Engineer: The target is a response regulator from Xanthomonadaceae.

Target sequence: MKAQLLFVDDEEALRSLMAEALADHGYEVTTAPNGREALLLLRSKRRFVIVITDFSMPEGVSGLDVIMEATRAQPEARLVVASGLSRSQLPPFPPAVTFVPKPYRLEQLVAAIEHGVPRDPHGIAPSGR

Starting minibinder: SSEAREVMDMLLRIFEKLMERILEEGVEGAAELAERIYEHVIQQALMISSDAELFREFRRRLDALRDEFYRRLGQ

Predicted complex (target, then binder):
Amino acid sequence: MKAQLLFVDDEEALRSLMAEALADHGYEVTTAPNGREALLLLRSKRRFVIVITDFSMPEGVSGLDVIMEATRAQPEARLVVASGLSRSQLPPFPPAVTFVPKPYRLEQLVAAIEHGVPRDPHGIAPSGR
Amino acid sequence: SSEAREVMDMLLRIFEKLMERILEEGVEGAAELAERIYEHVIQQALMISSDAELFREFRRRLDALRDEFYRRLGQ
């Protein structure tokens, strides 16, 4: 069974390219074009091993909102945030969240997925939070 | 290097697949979407390697796929 991955980005072209690239790496990729649709998927019966979201998205639901909901609804998921803003310009994330700067190489994104900090299934991030 | 070449080959395969899907689905704004994907593919290739000869070979192959897409889109 392929690992289930949610990829959230509001730019259709980048979303299409990255979804295909991640599928070639063996993931079953579900995409969302905005934060609102991402929240619906996170609240569904779907279980995701990995959630990747852009931080800056229009229409009122940001990558932070997506991360906070994933922490609650998908407690075993590895969480990755991509942003063109520096880490110091972003609000604090839970310590288990991996940050990837935009623009990113595909290999950089794959590395973040495969080498990120695993989450405790009891909903507590590893020490350092 | 051989790693950069492998990634560029993968990008070419993905681009071809996405162009075929766009043609099959008949999406509105197909040309605009294809151009934006092309731009992202170029950006990816430029971030992988500074080898000018490797990039020139990649670009030639990518442009051939793009030309074929436009030829079929115009049919």
């Amino acid at each position: 069974m392929k690992a289930q991955l949610l990829f959230v980005d509001d730019e259709e072209a980048l979303r299409s390219l990255m979804a295909e690239a991640l599928a070639d790496h063996g993931y079953e990729v579900t995409t969302a074009p905005n934060g609102r649709e991402a929240l619906l998927l996170l609240r569904s019966k779907r279980r995701f091993v990995i959630v990747i979201t852009d931080f800056s998205m229009p229409e009122g639901v940001s990558g932070l909102d997506v991360i906070m909901e994933a922490t609650r609804a998908q407690p075993e998921a590895r969480l990755v945030v991509a942003s063109g803003l520096s880490r110091s310009q972003l609000p604090p994330f839970p310590p288990a969240v991996t940050f990837v700067p935009k623009p990113y190489r595909l290999e950089q994104l794959v590395a973040a997925i495969e080498h990120g900090v695993p989450r405790d299934p009891h909903g507590i991030a590893p020490s350092g939070r | 290097s051989s790693e950069a070449r492998e990634v560029m080959d993968m990008l070419l395969r993905i681009f071809e697949k996405l162009m075929e899907r766009i043609l099959e689905e008949g999406v509105e704004g197909a040309a605009e979407l294809a151009e934006r994907i092309y731009e992202h593919v170029i950006q990816q290739a430029l971030m992988i390697s500074s080898d000018a000869e490797l990039f020139r070979e990649f670009r030639r192959r990518l442009d051939a796929l793009r030309d074929e897409f436009y030829r079929r889109l115009g049919q």

Analyst: All structures and changes in binding discussed here are predicted, not measured.

Engineer: Is the mutant with L18Y and R36L worth synthesizing for tighter binding?

Analyst: No, it is predicted to bind far worse. In the parent, the best design so far, binder L18 rests against target S16 and E20, while binder R36 only grazes target E11 and A13. The mutant has no reliable bound structure, and this pair alone cannot separate the two substitutions.

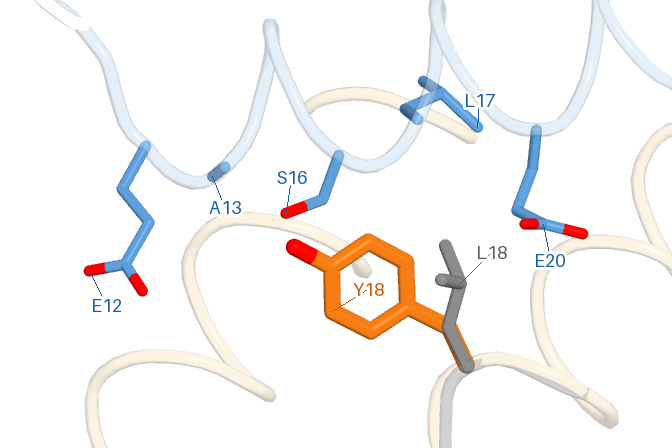
L18Y overlaid on the parent's pose, with the old side chain gray, the new one orange and target residues, including S16, L17 and E20, blue. Here and below, any dashes link polar atoms that lie close in one sampled model; a bond that most other predictions lack is treated as absent in the text.

Engineer: Would M10W with M47Q make a stronger or a weaker candidate?

Analyst: Much weaker, by prediction. Binder M10 normally meets target L106, and binder M47 lies against target Y104 and R105. The mutant cannot be placed with confidence. Tryptophan may be too bulky, or glutamine too polar, to replace a flexible, greasy methionine.

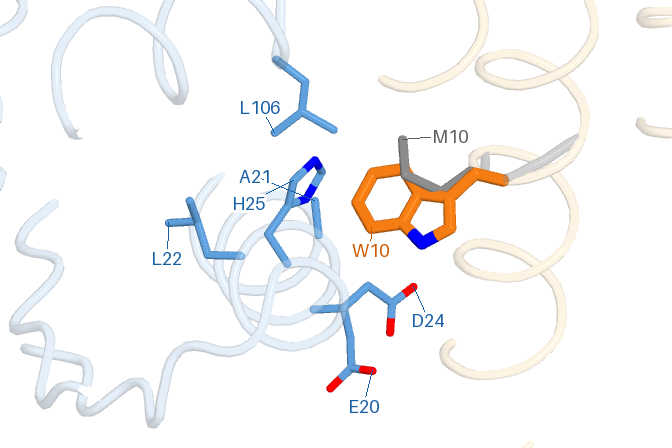
M10W overlaid on the parent's pose, near target A21, D24 and L106.

Engineer: What is your verdict on H40W with Q44V: help, hindrance or neither?

Analyst: A large predicted hindrance. Binder H40 hydrogen-bonds to target E11 and touches A13 and L14. Binder Q44 fits against target M18 and R105 and hydrogen-bonds to the backbone of Y104 and L106. The new contacts are uncertain, but valine's side chain cannot make those bonds, and tryptophan may crowd the histidine's site.

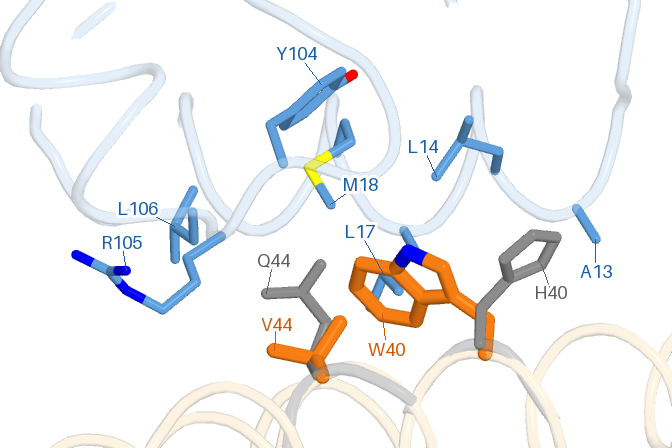
H40W and Q44V overlaid on the parent's pose, near target A13, L14, Y104 and L106.

Engineer: Is it fair to say that L33H with Q44S outperforms the parent?

Analyst: No, it is predicted to fall far short, with no dependable binding arrangement. Binder L33 normally covers target E12 and A13. Histidine may fit there poorly, or serine may be too short to reach the target backbone as binder Q44 does.

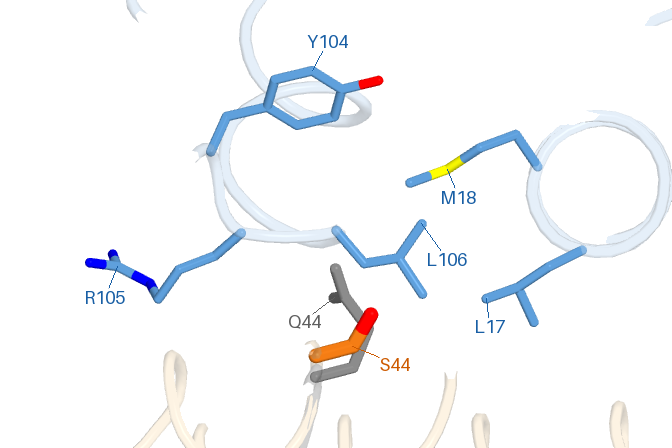
Q44S with target M18, Y104, R105 and L106.

Engineer: Should I expect L18Y alone to boost binding?

Analyst: No, expect a steep decline, again without a trustworthy pose. So L18Y does harm even without R36L. The space beside target S16 and E20 probably accommodates leucine but not a larger, rigid ring.

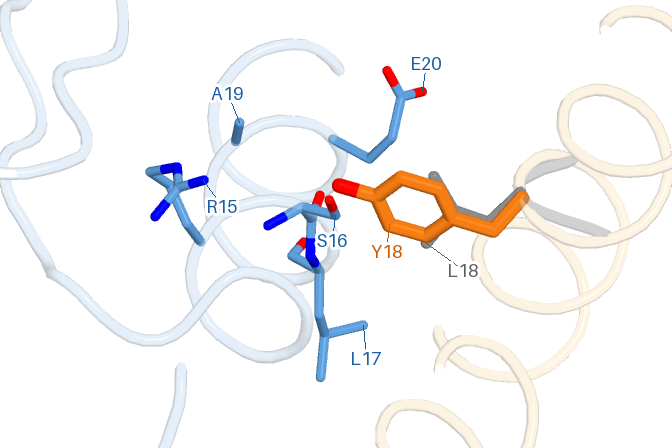
L18Y overlaid on the parent's pose, near target S16, L17 and E20.

Engineer: Is I48S worth making?

Analyst: Likely yes: predicted binding improves, and it becomes the parent. Both isoleucine and serine only brush target R105 and E107, so the contacts don't explain the gain. A small polar group may simply suit that charged edge better.

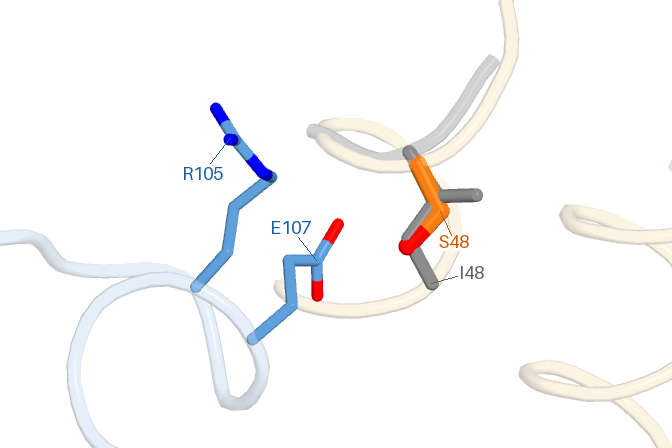
I48S beside target R105 and E107.

Engineer: Is Q44M a stronger or weaker candidate than this new parent?

Analyst: Far weaker in the predictions, with no convincing placement on the target. Methionine has roughly glutamine's reach but lacks the amide that bonds to the backbone of target Y104 and L106. Losing those bonds is the likely cause, which also fits the valine and serine mutants.

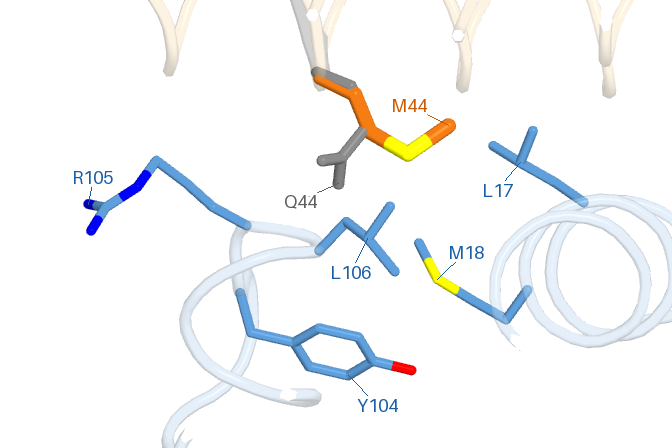
Q44M overlaid on the parent's pose, near target M18, Y104, R105 and L106.

Engineer: Do I14V and K17R together help or hinder?

Analyst: They help predicted binding, and both join I48S in the parent. Binder V14 keeps isoleucine's contacts with target E20 and A21 and adds D24. Binder R17 forms salt bridges to both target E20 and D24, where lysine reaches only E20. Arginine's broad charged tip plausibly suits the paired acids, though neither substitution is tested alone.

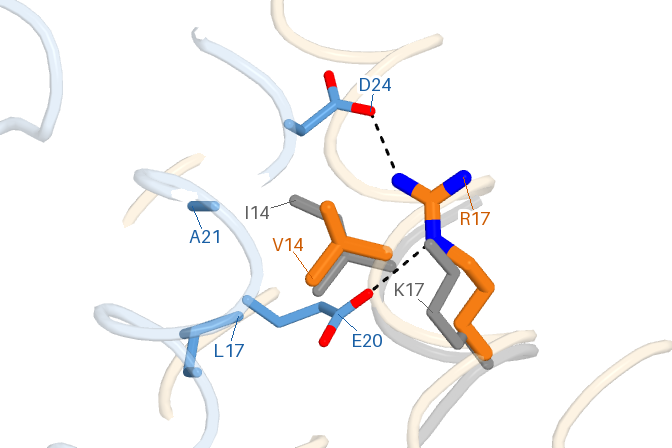
I14V and K17R with target E20, A21 and D24.

Engineer: Does Y38H with E39D outperform that parent?

Analyst: No, computed binding is on par, so the parent stays. These positions in the binder's second helix make no lasting target contact before or after, which probably explains the indifference.

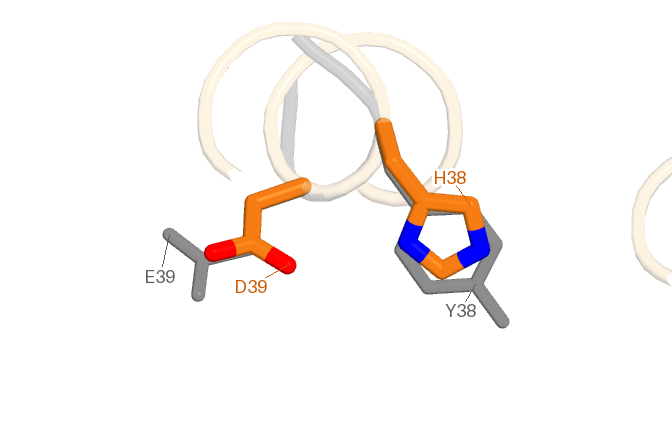
Y38H and E39D, with no target residue close enough to draw.

Engineer: Should I expect a boost from R13L with L33Y?

Analyst: No, expect a large drop. Binder R13 forms a salt bridge with target D24, which leucine hardly reaches, and binder V14 also loses D24. Binder Y33 retains the contacts with target E12 and A13 and adds a hydrogen bond to S16, while binder M47 gains target P103. The lost charge pair may outweigh these additions, but the tyrosine could also be at fault.

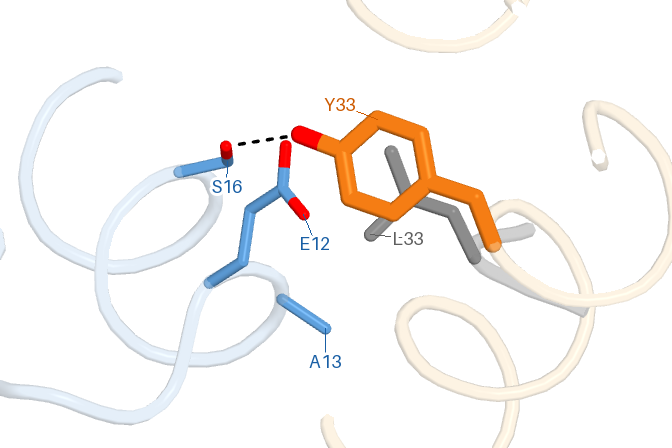
L33Y with target E12, A13 and S16.

Engineer: Would M10L with E35N be worth synthesizing?

Analyst: Probably not; predicted binding looks unchanged, and neither is kept. Binder L10 holds methionine's contact with target L106 and adds A21 and D24, while binder V14 loses D24. Binder position 35 has no steady contact either way. Leucine seems an adequate hydrophobic stand-in.

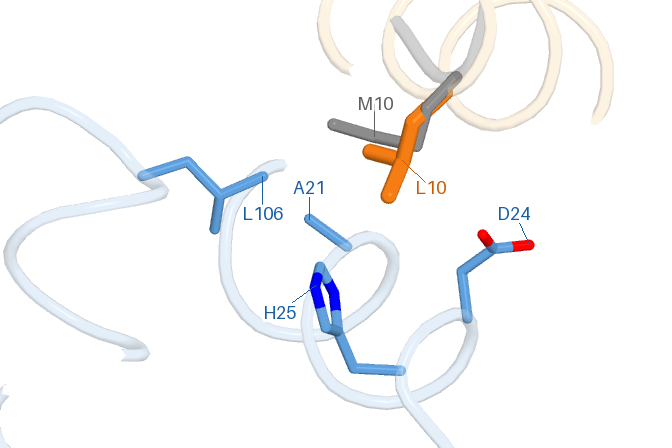
M10L with target A21, D24 and L106.

Engineer: Is V7L with E28P stronger or weaker?

Analyst: Neither; it is modelled as equivalent. Binder V7 sits against target E107, whereas leucine only skims L106 and E107. Binder loop position 28 stays out of the interface. Binder M10 gains target A21 and binder S48 hydrogen-bonds to target E107, but binder V14 loses target D24, so the shifts may cancel.

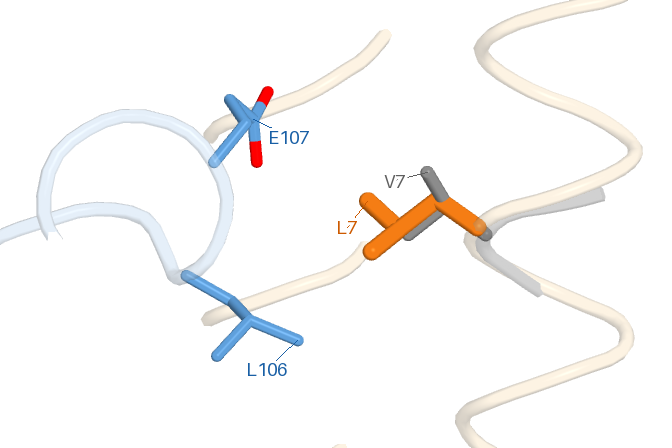
V7L beside target L106 and E107.

Engineer: And your verdict on V7L by itself?

Analyst: Neither help nor hindrance to predicted binding, so valine stays. Leucine again makes only glancing contact. Binder M10 and M47 gain target A21 and P103 respectively, while binder V14 loses target A21 and D24. The proline apparently masks no benefit in the previous mutant.

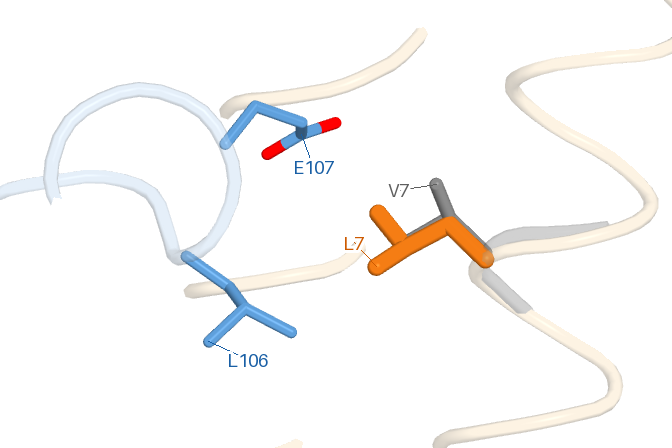
V7L alone, with target L106 and E107.

Engineer: Can I say that V7L with M10A beats the parent?

Analyst: No, its computed binding is far poorer. Alanine gives up binder M10's contact with target L106 and scarcely reaches D24, although binder L7 now meets target L106 and binder M47 gains target P103. Since V7L alone is neutral, M10A is the likely cause, perhaps leaving a gap that methionine or leucine fills.

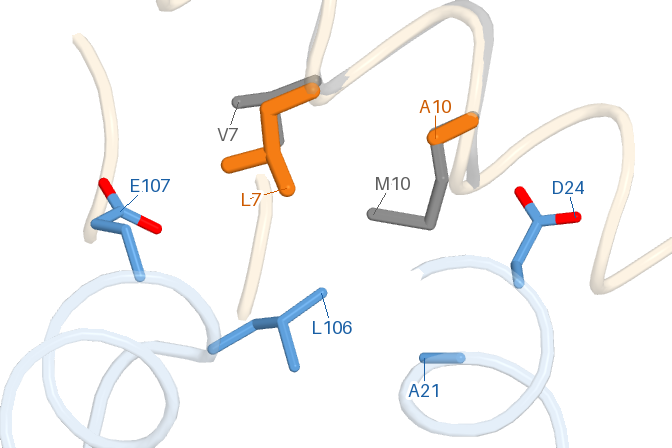
M10A and V7L with target A21, D24, L106 and E107.

Engineer: Should E68D boost binding?

Analyst: No, expect no change. Neither acid at this site in the binder's third helix steadily touches the target. Binder M47 picks up target P103 and binder V14 drops target D24, with no evident consequence.

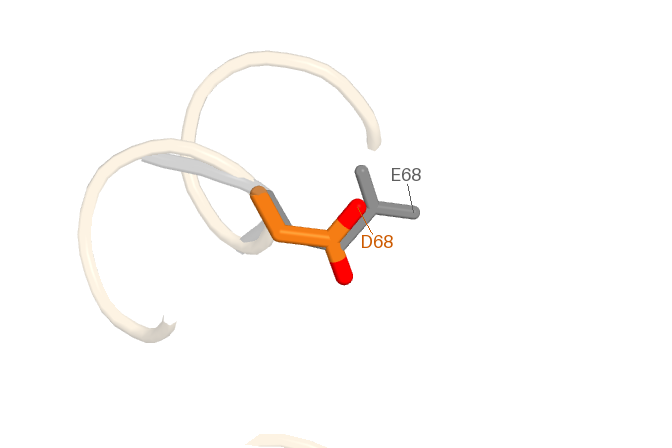
E68D, with no target residue near enough to show.

Engineer: Is M10L with R36G worth making?

Analyst: Probably not; modelled binding is about the same, and the parent stands. Leucine preserves the contact with target L106 and adds D24, which binder V14 loses. Binder position 36 only grazes target A13 as either arginine or glycine, suggesting that its side chain contributes little.

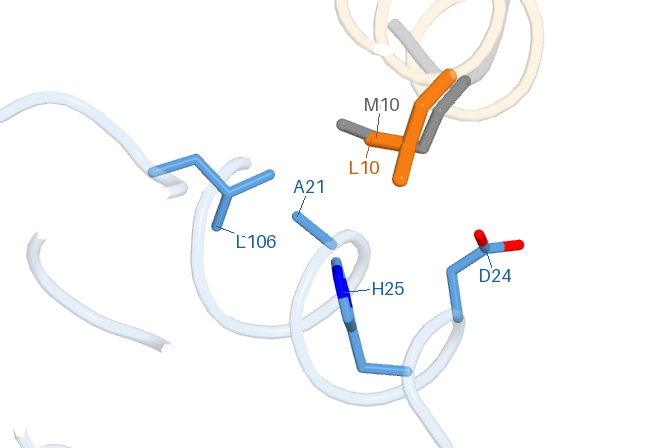
M10L with target A21, D24, H25 and L106.

Engineer: Would V14R with R21I be stronger or weaker?

Analyst: Much weaker, the prediction says, with no reliable pose. Binder V14 nestles against target E20, A21 and D24, where arginine may be too large despite the nearby acids. Isoleucine also cannot replace binder R21's salt bridge to target E20. Either could account for the decline.

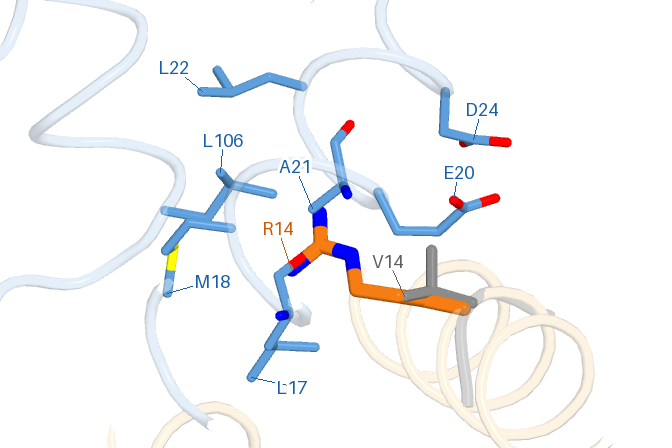
V14R overlaid on the parent's pose, near target E20, A21 and D24.

Engineer: Which design comes out best overall?

Analyst: The one carrying I14V, K17R and I48S. It is predicted to bind far better than the start, with a confidently modelled interface.

Final sequence: SSEAREVMDMLLRVFERLMERILEEGVEGAAELAERIYEHVIQQALMSSSDAELFREFRRRLDALRDEFYRRLGQ

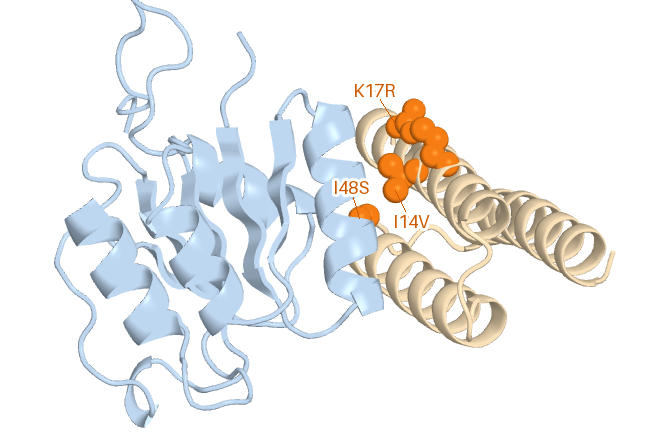
The final complex, with the target pale blue, the binder pale orange and side chains that differ from the start as orange spheres.

Engineer: What does this target want from a binder?

Analyst: On the binder's first helix, the predictions favor arginines at 13, 17 and 21 facing target E20 and D24, although each is changed only alongside another substitution. Beside them, they favor hydrophobic side chains of fitting size: methionine or leucine at 10 against target L106, compact valine at 14 against target A21, and leucine at 18 against target S16, L17 and E20. Binder position 7 accepts valine or leucine.

On the second helix, the clearest preference is for glutamine at 44, bonding to the backbone of target Y104 and L106. The favored design also keeps binder H40 bonded to target E11, with binder L33, I37, V41 and M47 supplying packing, though their separate contributions are untested. At binder position 48, small polar serine is preferred over isoleucine.

The predictions argue against tyrosine at binder position 18, losing the amide at 44 and shrinking 10 to alanine. More tentatively, they disfavor bulky replacements at 10, 14, 33 or 40 and removing the salt bridges to the target's acids. The substitutions tried away from the interface bring no predicted gain.